Designing a nanobody against acyl-coenzyme A thioesterase 13

How does a binder grip a surface where charged, polar and greasy side chains lie close together? That is the problem posed by the strands and loops of this site on acyl-coenzyme A thioesterase 13 from Panpulmonata. All structures and changes in binding here come from computation, not experiment.

The target sequence is: MAARAGGRLTFDALKKFVADRAKSPGYESIFDQLKVVSGGDGNCSCELVVSPKMLNDFGTLHGGVTASLVDAVSTYALTTTGSGRPGSSVDLNISYLRPVKVNEVITISARTLSCGRTIAFSCVDITKTNTGQLVAQGRHSKFVGEPKTSGSSTSS

The starting nanobody, our initial working design, is: QVQLVESGGGLVQAGGSLRLSCAASGRTSSIIDYGWFRQAPGKEREFVAAISVEYGFTYYADSVKGRFTISRDNAKNTVYLQMNSLKPEDTAVYYCAADPPPDEDDDDDEYQYWGQGTQVTVSS

Backbone model:
Amino acid sequence: MAARAGGRLTFDALKKFVADRAKSPGYESIFDQLKVVSGGDGNCSCELVVSPKMLNDFGTLHGGVTASLVDAVSTYALTTTGSGRPGSSVDLNISYLRPVKVNEVITISARTLSCGRTIAFSCVDITKTNTGQLVAQGRHSKFVGEPKTSGSSTSS
Amino acid sequence: QVQLVESGGGLVQAGGSLRLSCAASGRTSSIIDYGWFRQAPGKEREFVAAISVEYGFTYYADSVKGRFTISRDNAKNTVYLQMNSLKPEDTAVYYCAADPPPDEDDDDDEYQYWGQGTQVTVSS
């Protein structure tokens, strides 16, 4: 995967990266139907058809899957800007606004709001693709500085 | 209640532009998204564009991407639809819609509030 421009993933490399992760065993395979629709300049938009394995006991999209989508797609957006480092999560905040049923299509749209040397901040909307109705909103802050050889501190 | 009033429709030649406005009034603080829909004679109402209130993300039907732009002026409580490169196929009544979060027990896939509609006619 050498399709980087200045450390950032290109759109084509991002599409391949996402597709390759969907083939891994375990949890990440839950995103086997996640399709990257657009990406670049700190943005990423994906579509997903909700499948039965993603449902909670009430038959709607599991809140944990929603949170995972906010996490993943905001990280994809971040790889297209700044240093391109995916970083590690500091804080993830989700507001759950509407349920989603099996076989509905959702759009996950992420935007990097700021990408400093050490901290990046993103926002995410998840919507029903056919109506634009808001399903969830997320905020994600990530450490994106260079790792230190030891210790866990970040510059402030 | 929330009331939505569309304006800006009219007759325009193909290739032209129009800007629709949707003025929102009433208890608008609960609204989390706005949408534009359209309905041509004899057809079902279809989604055109939506905008989220908090983050300002925009969403478009494939048929209008690159030609239409939804935007919002928070100070005026107004949502706009800028329509460029209009085609005869864009002829329809255009409706503004707005939605608060539903009750936890509601299974409602429709927007709660709708305007009266404004006619857009694109001549060849």

Residues are numbered sequentially along each chain, not by an antibody scheme.

1. What does Y55E+P102M do? The binder's Tyr55, in CDR2, lies against the target's Cys123, Val124 and Gln137 and hydrogen-bonds to Arg111 and Arg139, while its CDR3 Pro102 rests on Arg98. The design is predicted to bind much more weakly, with no reliable placement. Losing the ring or proline's rigidity could be responsible.

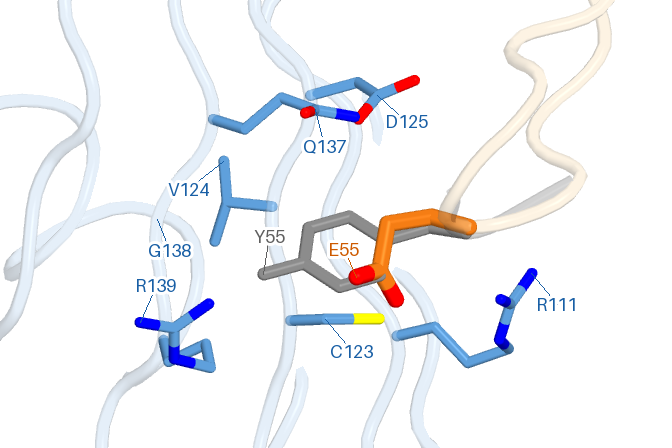
Y55E overlaid on the earlier pose near Cys123, Val124 and Arg139, with the old side chain gray, the new orange and target residues blue. Throughout, dashed lines are the polar contacts of just the one model drawn; only those that persist from model to model count as bonds in the text.

2. How does I32V fare in CDR1? Ile32 touches the target's Leu97 and Leu134. The predicted effect is negative, and the pose becomes uncertain. Valine, one carbon shorter, may not reach these leucines as well.

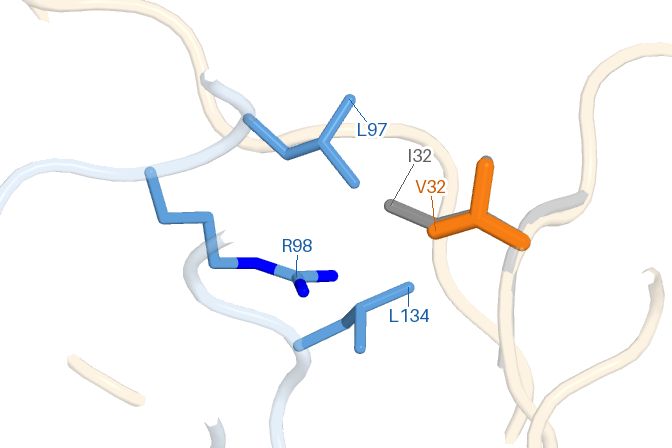
I32V on the earlier pose, near Leu97 and Leu134.

3. What about S52R+F57N in CDR2? Ser52 hydrogen-bonds to the target's Asp125, and Phe57 covers Ser109 to Arg111 and Cys123 to Asp125. The pair is computed to be very unfavorable, leaving no dependable pose. Arginine may be too bulky, or asparagine too small and polar.

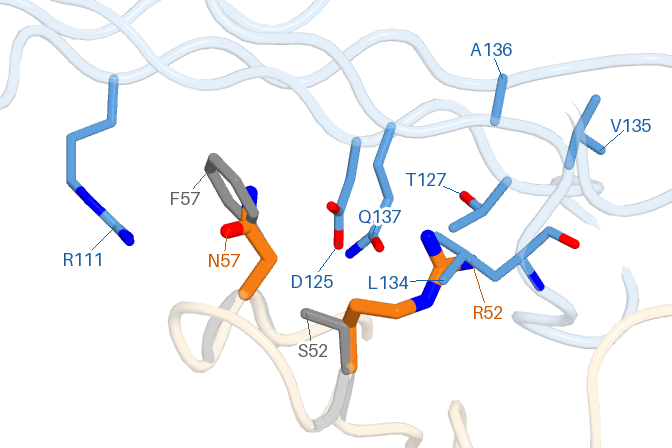
S52R+F57N on the earlier pose, near Arg111, Asp125 and Leu134.

4. And S52G alone, which removes the hydroxyl bonded to the target's Asp125? The modelled interaction gets stronger, and this becomes the working design. Gly52 only grazes Asp125, and the binder's Tyr59 loses its hold on that residue too. These losses do not explain the gain.

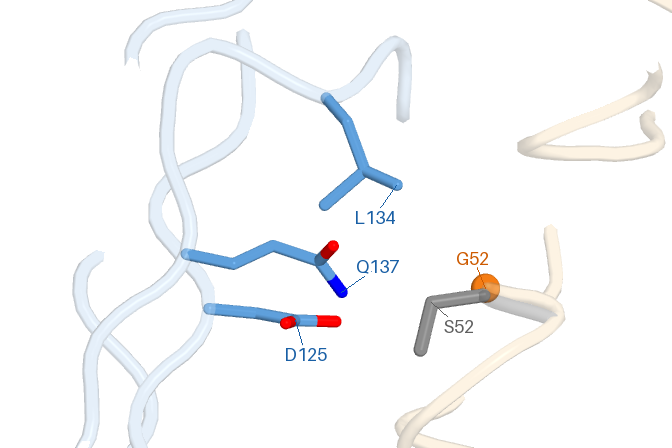
S52G beside Asp125, Leu134 and Gln137.

5. What follows from E54D+D109G? The binder's Glu54 now just brushes Gln137. Its CDR3 Asp109 forms a salt bridge with Lys128 and a backbone hydrogen bond to Gln133, but sits near the target's like-charged Glu104. The predicted effect is strongly negative, with no settled pose. Glycine may cost the salt bridge and loosen the loop, though E54D could contribute.

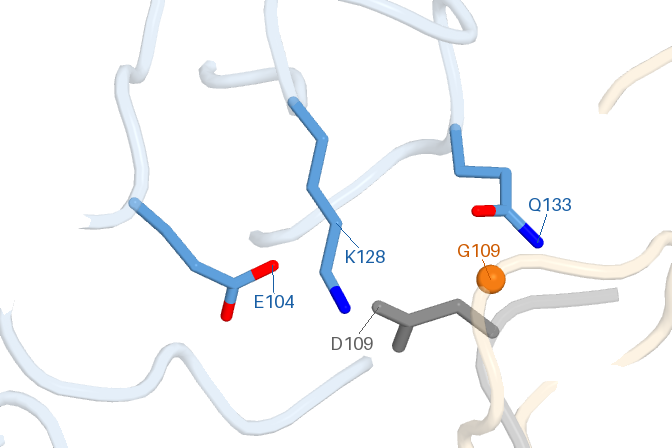
D109G near the target's Glu104, Lys128 and Gln133.

6. How does G52H+Y55F compare? Gly52 hardly meets the target's Asp125, while Tyr55 contacts Arg111, Cys123, Val124, Gln137 and Arg139. This design is predicted to bind far more weakly and cannot be placed with confidence. Histidine may crowd position 52, but the two mutations are not separated here.

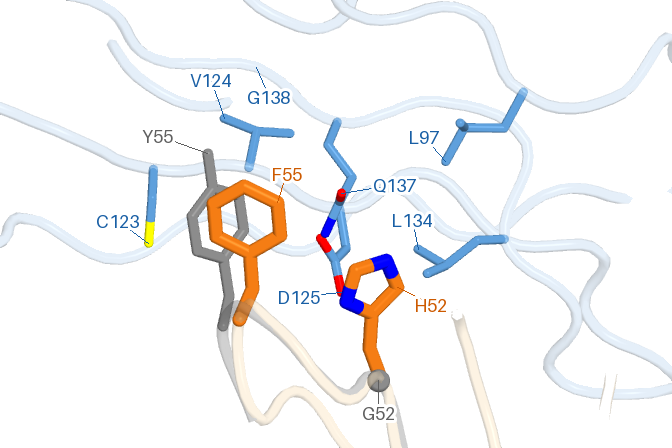
G52H+Y55F on the earlier pose, near Cys123, Asp125 and Gln137.

7. What happens with I32V+E104D? Ile32 leans on the target's Leu134, and the binder's own Glu104, in CDR3, has no lasting target contact. The modelled interaction gets much weaker, with an unreliable pose. This agrees with the earlier cost of valine, though the share due to E104D is unknown.

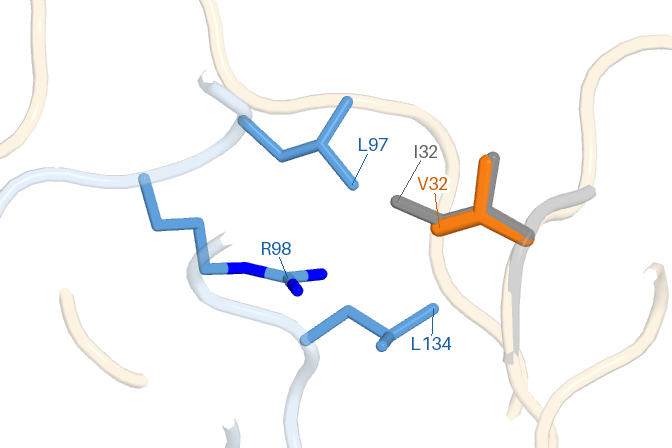
I32V on the earlier pose, beside Leu97, Arg98 and Leu134.

8. What does Y55D do by itself? Tyr55 spreads over the target's Cys123, Val124, Gln137 and Arg139, its backbone bonded to Arg111. The mutation is computed to be highly unfavorable, and no trustworthy pose emerges. Even with arginines nearby, a small acid apparently cannot replace the ring's broad surface.

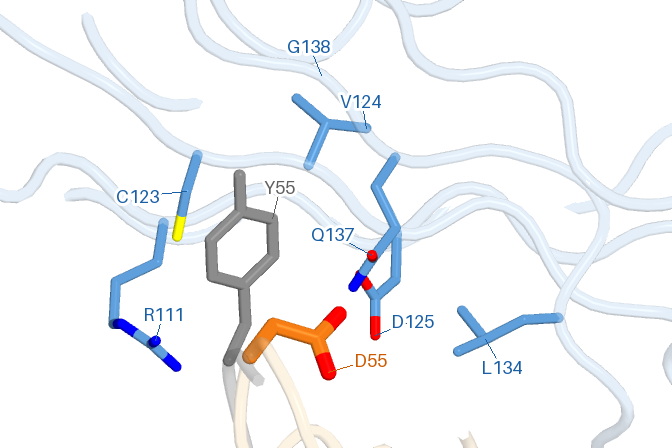
Y55D on the earlier pose, near Arg111, Cys123 and Val124.

9. What about adding a hydroxyl with F57Y? Phe57 lies across two target strands, at Ser109 to Arg111 and Cys123 to Asp125. The predicted effect is sharply negative, and the binder's position is uncertain. The hydroxyl may lack room, or be buried without a partner.

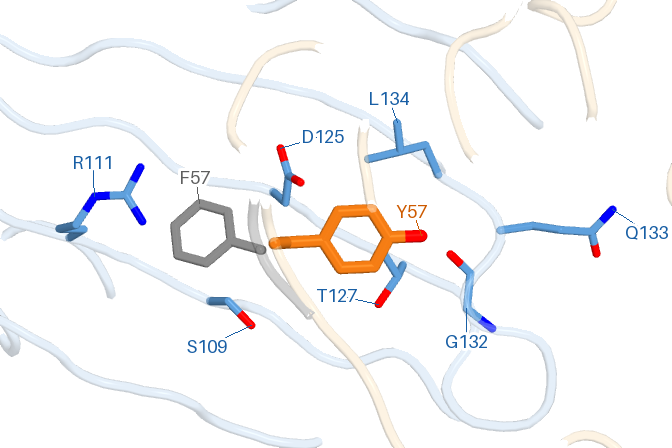
F57Y on the earlier pose, near Ser109, Arg111 and Asp125.

10. How does CDR3 respond to D109E+Y111F? Asp109 pairs with the target's Lys128, and Tyr111 touches Thr131 and Gln133, hydrogen-bonding to the Thr131 backbone. The design is predicted to bind more weakly. Glu109 pairs with Lys101 instead, still bonded to Gln133 and still near the target's Glu104, while Phe111 keeps only Gln133. The swapped salt bridge or the lost hold on Thr131 could explain it.

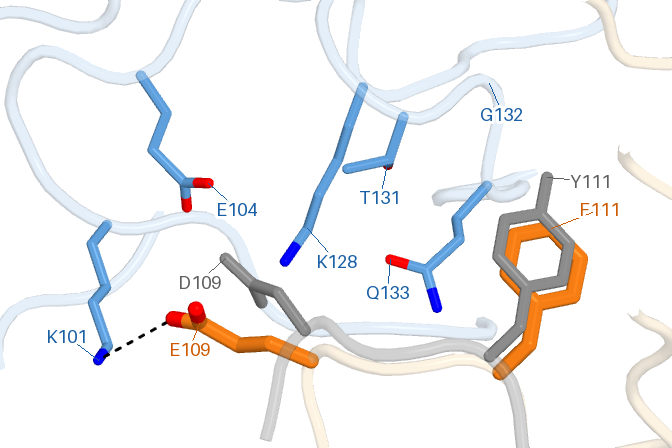
D109E+Y111F with Lys101, Lys128, Thr131 and Gln133.

11. What comes of F57S, at the ring covering the target's Ser109 to Arg111 and Cys123 to Asp125? The modelled interaction gets far weaker, without a credible pose. Serine probably leaves the patch uncovered. Together with the tyrosine result, this suggests a close fit for phenylalanine.

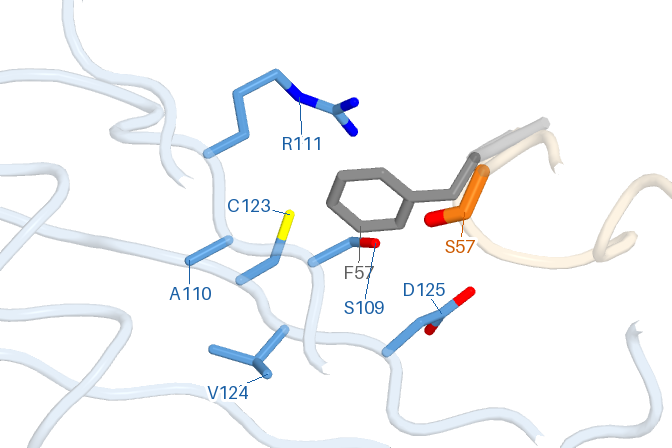
F57S on the earlier pose, near Ala110, Cys123 and Val124.

12. What does D33N+E110D bring? Asp33, in CDR1, makes a salt bridge with the target's Arg98 and touches Leu134, hydrogen-bonding to its backbone. Glu110, in CDR3, skims Gln133. The design is predicted to bind much more tightly and becomes the working design. Asn33 trades those contacts for a hydrogen bond to the Gly132 backbone, while Asp110 still skims Gln133. An amide can donate to a backbone carbonyl, as a carboxylate cannot, which may help, although neither mutation is tested alone.

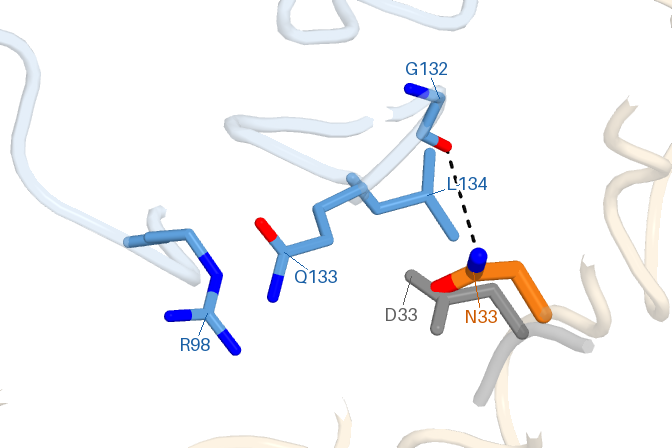
D33N among Arg98, Gly132 and Leu134.

13. What about N33E, replacing the amide bonded to the target's Gly132 backbone? It is computed to be very unfavorable. The binder takes a different pose, with Glu33 touching Gly116 and Thr118 and hydrogen-bonding along Arg117 to Ile119. A longer, charged side chain that cannot donate to Gly132 probably suits the original site poorly.

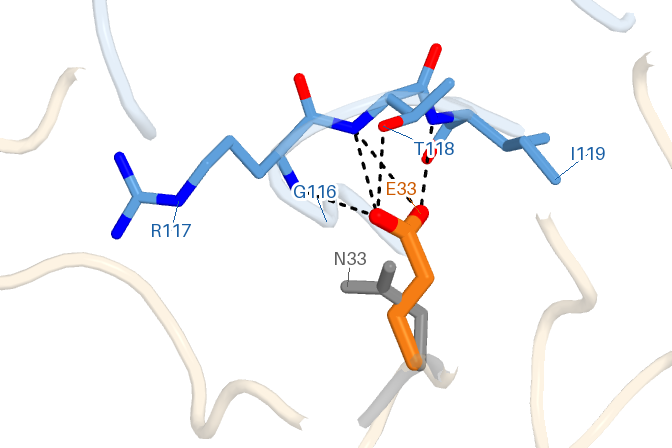
N33E near Gly116, Arg117, Thr118 and Ile119, with the old binder overlaid on the new pose.

14. How does G52S+Y55F fare? Gly52 scarcely reaches the target's Asp125, and Tyr55 contacts Arg111, Cys123, Val124 and Gln137. The predicted effect is positive, making this the working design. Ser52 and the binder's Tyr59 both regain hydrogen bonds to Asp125, and Ser52 touches Leu134. Phe55 keeps tyrosine's contacts and adds Arg139. Either mutation could help, especially as glycine beat serine earlier. Phe55 is evidently tolerated, which points to histidine as the problem in design 6.

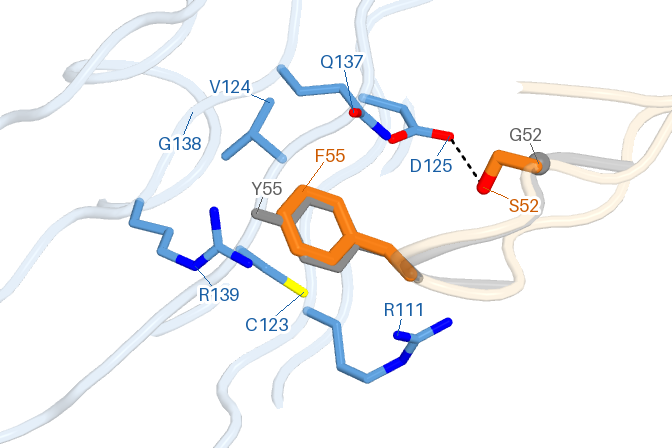
G52S+Y55F with Cys123, Val124, Asp125 and Arg139.

15. What does S52F+P102W do? Ser52 bonds to the target's Asp125 and touches Leu134, while Pro102 sits against Leu97 and Arg98. The design is predicted to bind far more weakly, with no convincing pose. Phenylalanine may overfill position 52, as suspected for arginine and histidine, but tryptophan could also disturb CDR3.

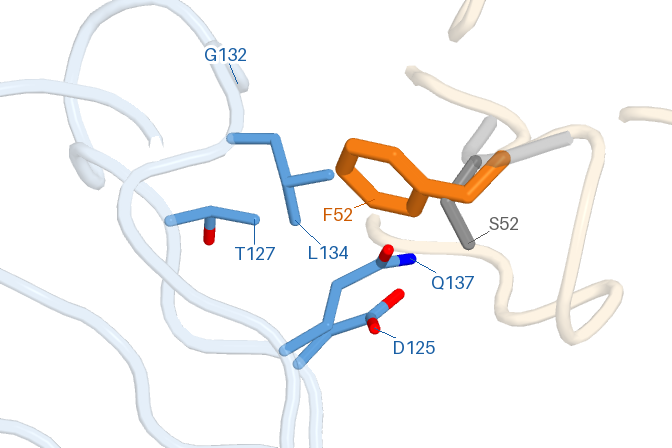
S52F near Asp125, Thr127 and Leu134.

Design 14 is the best overall. It differs from the start by D33N+Y55F+E110D, has a confidently modelled interface and is predicted to bind much more tightly.

Its sequence is: QVQLVESGGGLVQAGGSLRLSCAASGRTSSIINYGWFRQAPGKEREFVAAISVEFGFTYYADSVKGRFTISRDNAKNTVYLQMNSLKPEDTAVYYCAADPPPDEDDDDDDYQYWGQGTQVTVSS

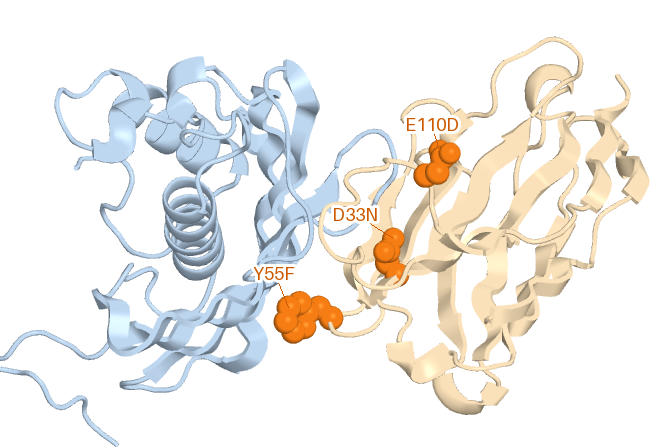
The final complex, with the target pale blue, the binder pale orange and side chains that differ from the start as orange spheres.

So what does this target want from a binder? The predictions favor an aromatic ring at binder position 55 and phenylalanine specifically at 57, covering the strands around the target's Cys123 and Val124. They favor serine or glycine at 52 beside Asp125, isoleucine at 32 against Leu134, and asparagine at 33 for the Gly132 backbone. In CDR3, they support keeping Pro102 and Asp99 by the target's Arg98, Asp109 by Lys128 and Tyr111 by Thr131, though none is tested alone. They argue against acids at 55, tyrosine or small polar residues at 57, valine at 32, glutamate at 33 and, on the evidence of paired mutations, bulk at 52.